The antitoxin Xre/MbcA/ParS-like toxin-binding domain-containing protein of Rhodoferax ferrireducens posed a problem of nonpolar fit. Its site combined helices rich in leucine, methionine and aromatic residues with a loop of prolines and glycines, offering few charged partners. The binder, an antibody Fv, had to cover greasy side chains and exposed backbone alike.

Target sequence: MNSPKGTASPHDAAFDTLLAIAHQMLQDNADAQAMDFDVVTWLTTWIEQPLPALGGVTPASLMVTQAGVELVSDVLKSMASGAYR

Starting antibody: VH: QVQLVQSGAEVKKPGASVKVSCKASGYTYNTDVIGWFRQAPGQGLEWIGDILMEYDIANYNEIFKGKATMTADTSTNTAYMELSSLRSEDTAVYYCSRLDIYKGFDYWGQGTLVTVSS VL: DIQMTQRPDSLSASVGDRVTMSCKSSQSLLDPLFGGNGVTWYQQKPGQPPKLLIYWASRRASGVPDRFSGSGSGTDFTFTISSLQPEDIATYYCQNWLTFPITFGQGTKVEIK

This is the structural model for those sequences.
């Protein structure tokens, strides 16, 4: 199966953006790193979950616009901030 | 400062409908989600639903589906909740609250008493 | 849905006492990625709307006096008032913030002896 050369779909690019955020925040959270956590599997599941912070909307449904990706990114960052002092 | 101002108290007969408004004012960053709650006299908080105002997407507690309808008018920064087919057990104070994605429901309206009596 | 059970239903204490109440969830509220606990605590004084006091189990909201604190992990959470004041007469609610739908505990009513 051939993939487009040198480009990603908007949804794939949004997922990669969130993945980069999750990896950076794991660098800042030693407990999760000590458990050798599978971030890709977690994030794949998480974007399909209705979230309290989004009033029951799923991250995936918002990841079709830049504004939606920014909102979902902020939700992900808020979860990380809840773990820190 | 963010303020949520709700419409005034209502007295209704069984079978009627009521529409409660919730206007956000002040610094409105993070007003994309409004939650609606009720509290019957002497009872705890009961979540009715949330509306993601920018997208006009409402998600309801299952027991309020068909009972409550939430809408939004982003041009006036106002959320609405309509209750249909009122019964005496719907007598309660109804609250709206702004959701802060970091903290939760950090600003609450003053409450709207809805009294349903014959 | 996650059930939140608070204990006790009510308590009476003297001004200056340390007051403790619990909140137990039917499922873990620990976020496995970041290790935070998705529990929020609210205070509701008679005739007033709820006021958010504690978020992510242990963080105080801005302007909340430091006599209020939260702790716990997983399914067992504690809210503490280190030195009870007359203005702390209220009902205190815990809330699931980790998973949808949101759910509240039934509340713990605090009174002064």
């Amino acid at each position: 199966m051939n993939s487009p050369k040198g480009t990603a779909s908007p949804h794939d690019a949004a997922f990669d953006t969130l993945l980069a955020i999750a990896h950076q925040m794991l660098q800042d959270n030693a407990d999760a790193q000590a458990m050798d956590f599978d971030v890709v599997t977690w994030l794949t599941t998480w974007i399909e979950q209705p979230l309290p912070a989004l009033g029951g909307v799923t991250p995936a449904s918002l990841m079709v616009t830049q504004a939606g990706v920014e909102l979902v990114s902020d939700v992900l960052k808020s979860m990380a901030s809840g773990a820190y002092r | 400062q963010v303020q949520l101002v709700q419409s005034g108290a209502e007295v209704k007969k069984p079978g009627a409908s009521v529409k409660v408004s919730c206007k956000a004012s002040g610094y409105t960053y993070n007003t994309d989600v409004i939650g609606w709650f009720r509290q019957a006299p002497g009872q705890g908080l009961e979540w009715i639903g949330d509306i993601l105002m920018e997208y006009d997407i409402a998600n309801y507690n299952e027991i309020f589906k068909g009972k409550a309808t939430m809408t939004a008018d982003t041009s006036t920064n106002t959320a609405y909740m309509e209750l249909s087919s009122l019964r005496s057990e719907d007598t309660a104070v109804y609250y709206c609250s702004r959701l802060d994605i970091y903290k939760g429901f950090d600003y609450w309206g003053q409450g709207t008493l809805v009294t349903v009596s014959s | 849905d996650i059930q939140m059970t608070q204990r006790p239903d009510s308590l009476s204490a003297s001004v200056g006492d340390r007051v403790t109440m619990s909140c137990k969830s039917s499922q873990s509220l620990l976020d496995p990625l970041f290790g935070g606990n998705g529990v929020t605590w609210y205070q509701q004084k008679p005739g007033q709307p709820p006021k958010l006091l504690i978020y992510w189990a242990s963080r105080r909201a801005s302007g909340v006096p430091d006599r209020f604190s939260g702790s716990g992990s997983g399914t067992d959470f504690t809210f503490t008032i280190s030195s009870l004041q007359p203005e702390d007469i209220a009902t205190y609610y815990c809330q699931n913030w980790l998973t949808f739908p949101i759910t509240f505990g039934q509340g713990t009513k605090v009174e002064i002896k």

Every structure and binding outcome here was computed by a predictive model, and none was measured. Numbering runs sequentially along each chain. Antibody residues are marked heavy or light, and all others belong to the target. Each design was built on the current lead, the best so far, and compared with it.

## Design 1

The heavy chain took D to I at position 50, Y to P at 55 and L to F at 99. Against the starting antibody, predicted affinity fell sharply. The original residues had rested on G55, L62 and A53 respectively, but the variant could not be placed reliably, leaving the cause unclear.

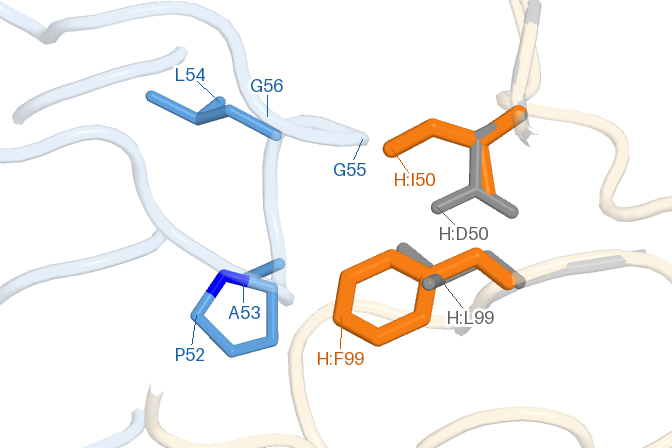
Heavy L99F and D50I, overlaid on the earlier pose, near target P52 to G56, with old side chains gray, new ones orange and target residues blue. The close-ups each come from a single predicted structure, whose polar contacts are dashed; the discussion ignores those that don't recur across predictions.

## Design 2

For light G to P at position 36 and W to S at 97, the computed verdict was a greatly impaired binder. Light G36 had grazed G82 and A83, while light W97 had covered P52 and A53. No dependable pose emerged, though proline could have strained CDR-L1 and serine offered little nonpolar cover.

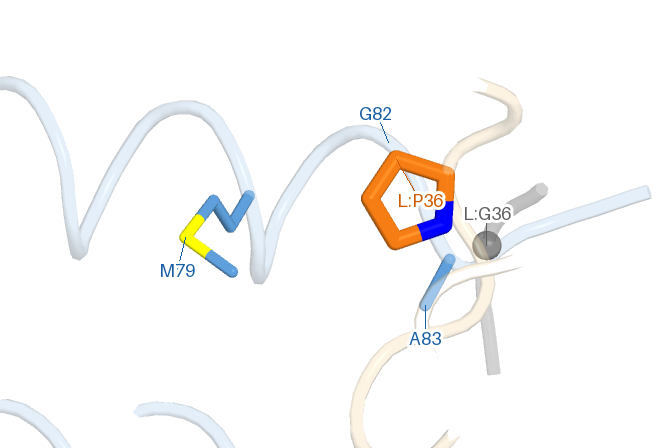
Light G36P near target M79, G82 and A83.

## Design 3

With light F to V at position 34 and W to Q at 56, affinity was expected to decrease. Light F34 had reached M25, L76, M79 and A80, whereas valine met only M79 and A83. Glutamine lost the tryptophan's hold on M79 and G82. Removing both rings probably left these helices poorly covered.

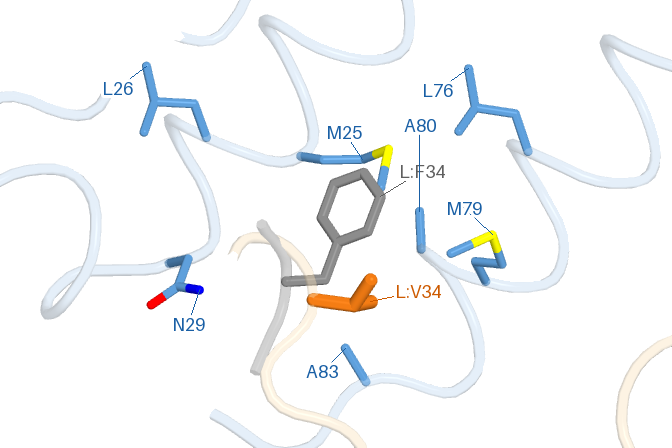
Light F34V among target M25, L76, M79, A80 and A83.

## Design 4

Given heavy I to P at position 101 and light F to L at 34, the model suggested roughly unchanged binding. Proline kept V75 but lost D74 and, lacking an amide hydrogen, a backbone hydrogen bond to S78. Leucine retained M25 and M79, so a ring at light 34 seemed dispensable here.

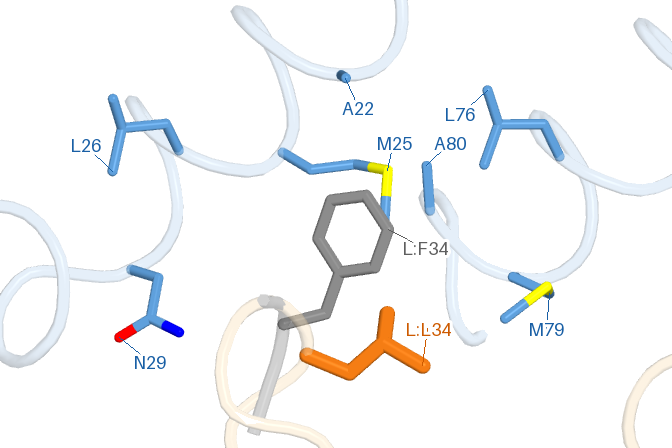
Light F34L near target M25, L76, M79 and A80.

## Design 5

Heavy Y to A at position 102, with light D to E at 31 and F to E at 100, was predicted to roughly preserve affinity. Alanine only brushed S78, where tyrosine had packed. Light E100 kept just P52 and G56 of the P50 to G56 loop, but the longer light E31 gained a hydrogen bond to W42, perhaps compensating.

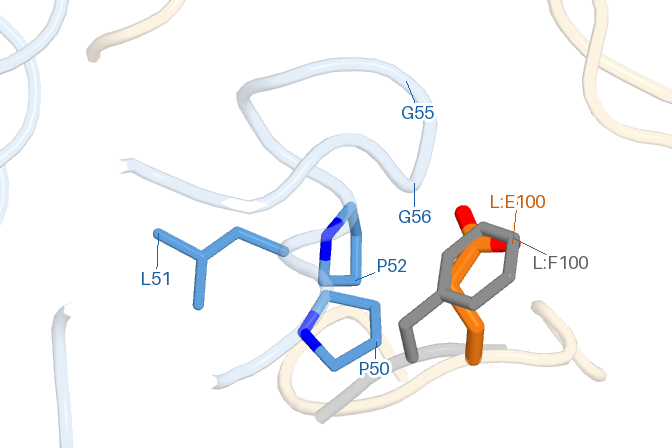
Light F100E against target P50, L51, P52, G55 and G56.

## Design 6

Once light L to F at position 33, F to L at 34 and G to I at 36 were introduced, the modelled interaction stayed about as strong. Light F33 added M25 and V39 to leucine's L26, F37 and W42, and light I36 met M79 and A83. Light L34 gave up L76 and A80, possibly offsetting those gains.

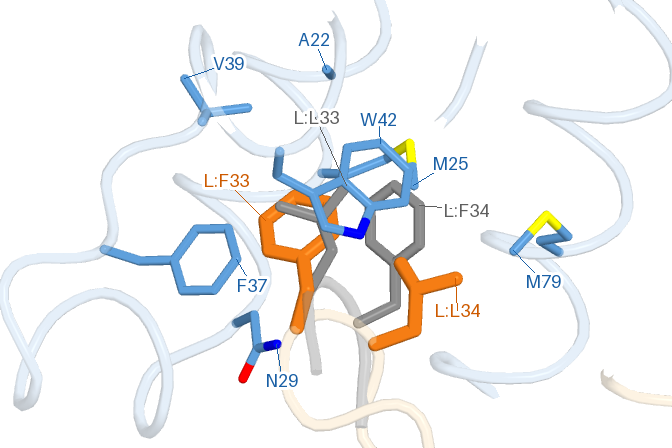
Light L33F and F34L near target M25, F37, V39, W42 and M79.

## Design 7

Compared with the current lead, light L to P at position 33 and R to Y at 59 lost predicted affinity. Proline kept F37 and W42 but no longer reached L26. Tyrosine dropped arginine's hydrogen bonds to the S81 and Y84 backbone. Either loss could have mattered.

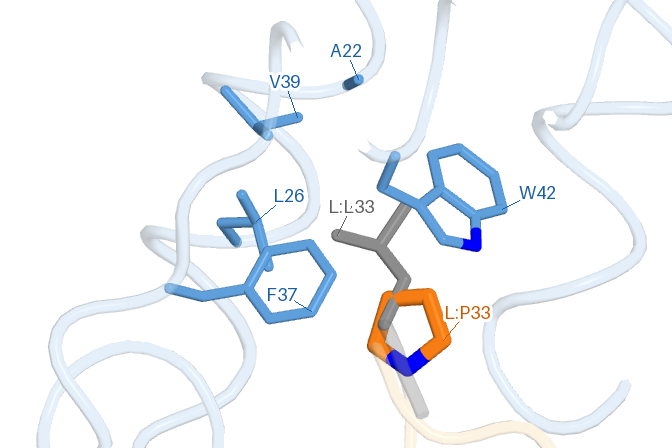
Light L33P near target L26, F37 and W42.

## Design 8

Heavy Y to N at position 55 and Y to R at 102, with light R to T at 59, gave a much poorer binder by computation. The tyrosines had lain against L62 and S78, and the arginine against Y84. With no trustworthy pose, the damage could not be located.

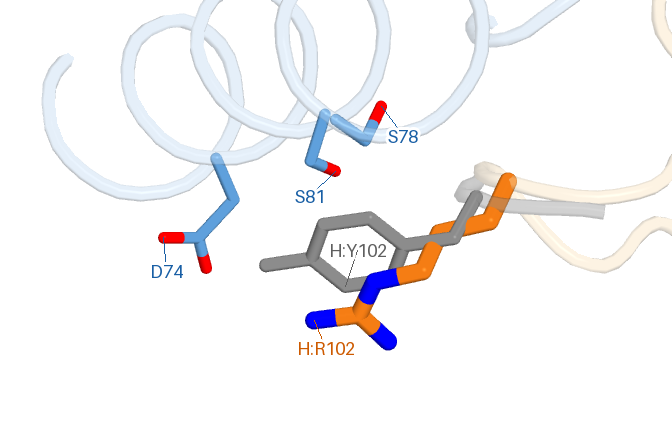
Heavy Y102R near target D74, S78 and S81.

## Design 9

With light R to Y at position 59 and F to Y at 100, affinity was expected to drop steeply. Light R59 had hydrogen-bonded to target backbone, and light F100 had lain along the P50 to G56 loop. An added hydroxyl might have crowded that loop, but the pose was too uncertain to tell.

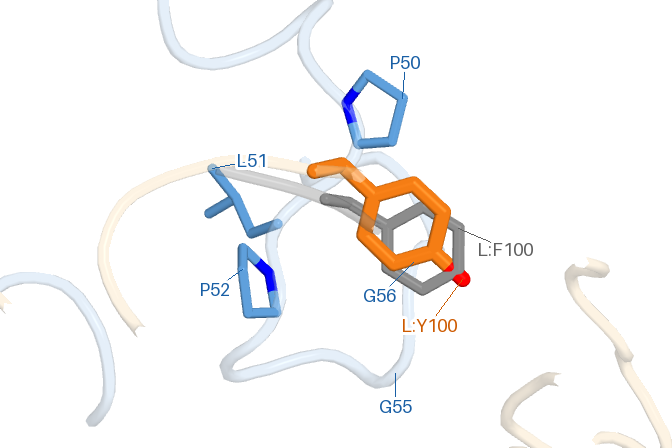
Light F100Y beside target P50, L51, P52, G55 and G56.

## Design 10

After heavy I to D at position 57 and I to M at 101, plus light W to I at 97, the model suggested far weaker binding. The old residues had touched V57, V75 and P52 respectively. No convincing complex formed, though a charge beside V57 or less cover on P52 could have been costly.

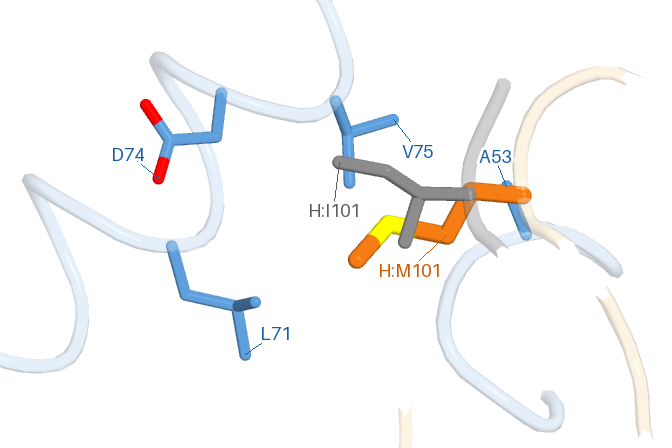
Heavy I101M near target A53, L71, D74 and V75.

## Design 11

Heavy I to P at position 101 with light F to M at 100 was predicted to enhance affinity, and became the current lead. Proline bridged A53 and V75, while flexible methionine kept P50, L51, P52 and G56, releasing G55. The same proline had brought no gain in design 4 with another partner, so credit belonged to the pair.

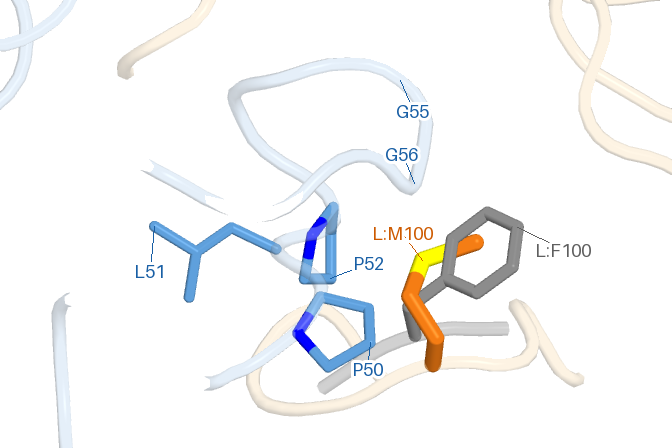
Light F100M against target P50, L51, P52, G55 and G56.

## Design 12

Once heavy D to F at position 50, P to A at 101 and Y to R at 102 were introduced, the modelled interaction weakened. Phenylalanine still met G55, but alanine only skimmed A53 and V75, and arginine scarcely reached S78. Looser CDR-H3 packing was one plausible cause.

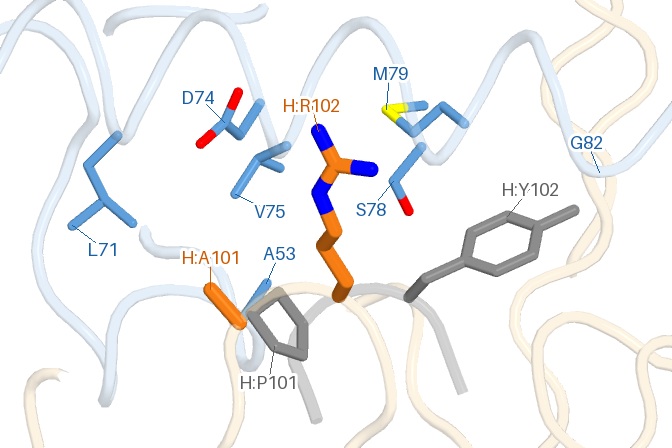
Heavy Y102R and P101A near target A53, V75 and S78.

## Design 13

Relative to the current lead, light L to Q at position 33 and R to I at 59 showed a large predicted loss. Light R59 had by now only grazed G82, while light L33 had nestled among A22, M25, L26, F37, V39 and W42. A polar amide likely suited that pocket badly, though no reliable pose confirmed it.

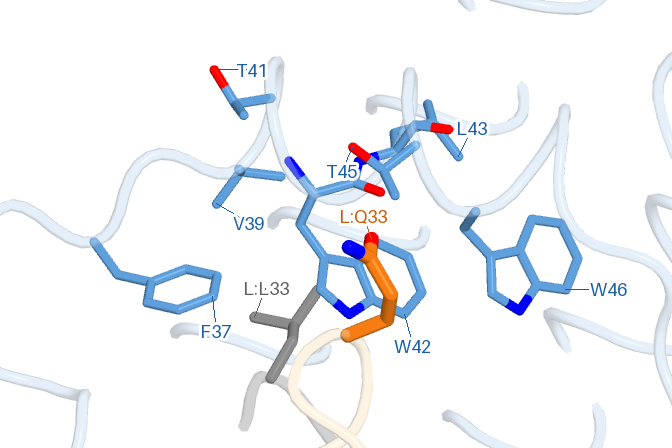
Light L33Q, overlaid on the earlier pose, near target F37, V39 and W42.

## Design 14

For heavy Y to M at position 55, with light L to M at 33 and R to Y at 59, the computed verdict was severe impairment. Heavy M55 lost L62, light M33 kept only L26, F37 and W42, and light Y59 just brushed A83. Staying hydrophobic apparently did not guarantee a fit.

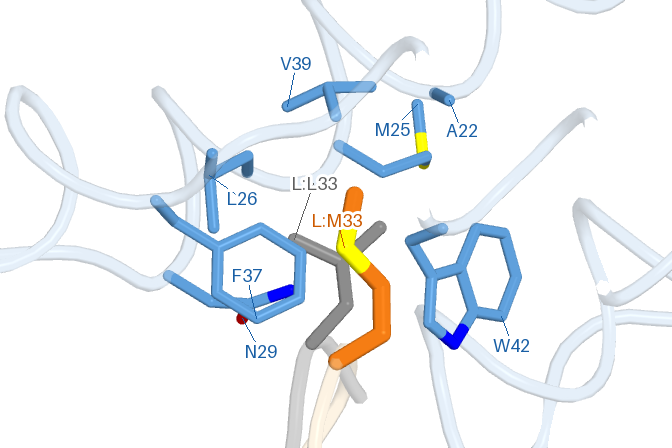
Light L33M among target A22, M25, L26, F37, V39 and W42.

## Design 15

With heavy T to I at position 31 and L to S at 52, affinity was expected to decline. Isoleucine met L71 as threonine had, but serine abandoned leucine's contacts with G55 and V57, making it the likelier cause.

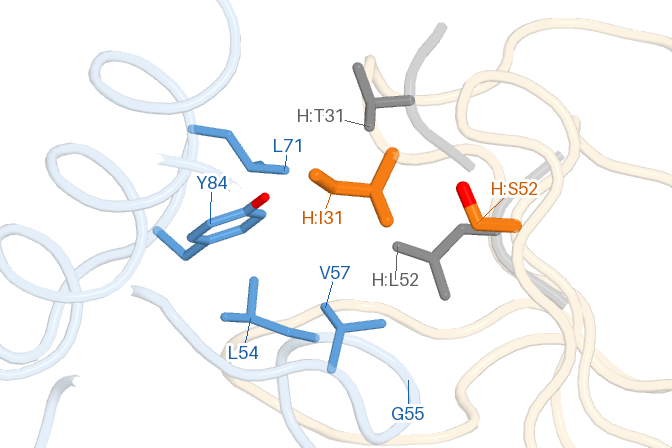
Heavy T31I and L52S near target G55, V57 and L71.

## Design 16

Given heavy Y to A at position 102, with light L to F at 33 and I to V at 102, the model suggested tighter binding, and this became the current lead. Light F33 set an aromatic ring among A22, M25, L26, F37 and W42, while light V102 kept P52. Heavy A102 made only glancing contacts around S78, and heavy V33 and Y55 gained L54 and L71 respectively. The first two swaps had appeared in neutral designs, so none earned sole credit.

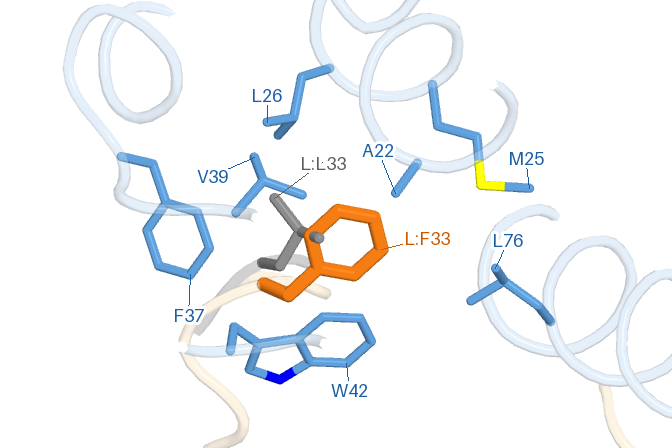
Light L33F among target A22, M25, L26, F37 and W42.

## Design 17

Heavy L to F at position 52 with light F to M at 34 was predicted to leave affinity about level. Heavy F52 added L54 to L71, while heavy V33 lost L54. Methionine traded W42 and L76 for M25 and L26, keeping M79, A80 and A83. Nonpolar contact seemed merely redistributed.

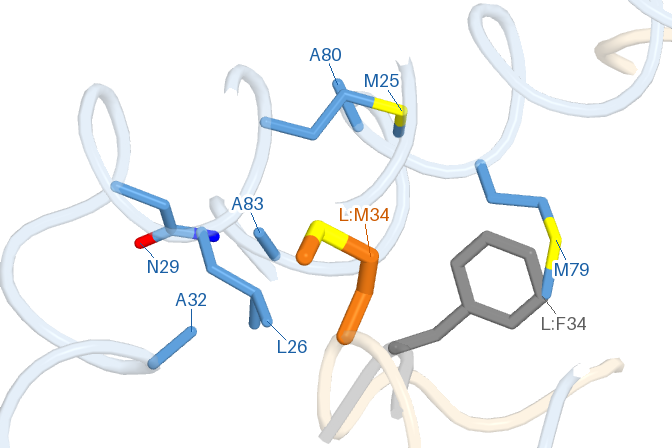
Light F34M near target M25, L26, M79, A80 and A83.

## Design 18

Once heavy T to L at position 31, light D to M at 31 and light R to Y at 59 were introduced, modelled binding hardly changed. Neither new residue at 31 held the target, and light D31's hydrogen bond to W42 vanished. Tyrosine kept a hydrogen bond to the A83 backbone and removed a positive charge beside R85, perhaps balancing that loss.

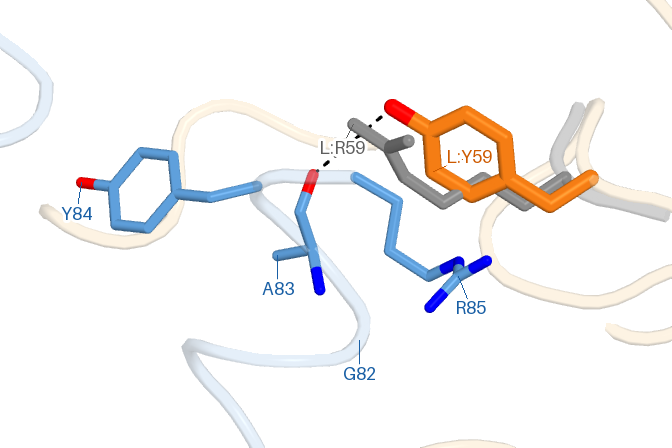
Light R59Y near target G82, A83, Y84 and R85.

## The resulting antibody

Design 16 was the best overall, with a confidently modelled interface and far better predicted binding than the start. It carried heavy P101 and A102, and light F33, M100 and V102.

Final antibody: VH: QVQLVQSGAEVKKPGASVKVSCKASGYTYNTDVIGWFRQAPGQGLEWIGDILMEYDIANYNEIFKGKATMTADTSTNTAYMELSSLRSEDTAVYYCSRLDPAKGFDYWGQGTLVTVSS VL: DIQMTQRPDSLSASVGDRVTMSCKSSQSLLDPFFGGNGVTWYQQKPGQPPKLLIYWASRRASGVPDRFSGSGSGTDFTFTISSLQPEDIATYYCQNWLTMPVTFGQGTKVEIK

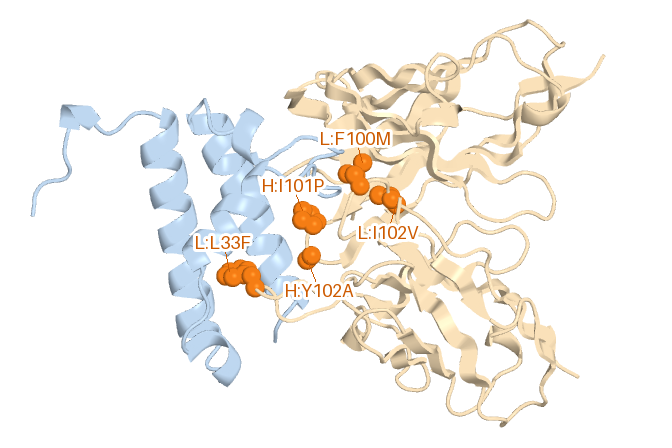
The final complex, with the target pale blue, the antibody pale orange and changed side chains as orange spheres.

The predictions favored broad nonpolar coverage. Light 33 suited phenylalanine or leucine in the pocket around L26, F37 and W42. Light 34 accepted phenylalanine, leucine or methionine against M79, with light W56 alongside. On the P50 to G56 loop, the favored design placed light M100, light V102 and heavy L99, with compact heavy P101 bridging to V75. Heavy Y55 and a sizeable hydrophobe at heavy 52 covered L62 and L71.

Heavy 102 needed no ring, and the hydrogen bonds from light D31 and R59 looked negotiable, although most designs replacing that arginine scored worse. Within the limits of combined swaps, the predictions argued against replacing heavy Y55 or light W97, putting glutamine, proline or methionine at light 33, and trading the hydrophobes at heavy 52, heavy 57 or light 56 for polar side chains.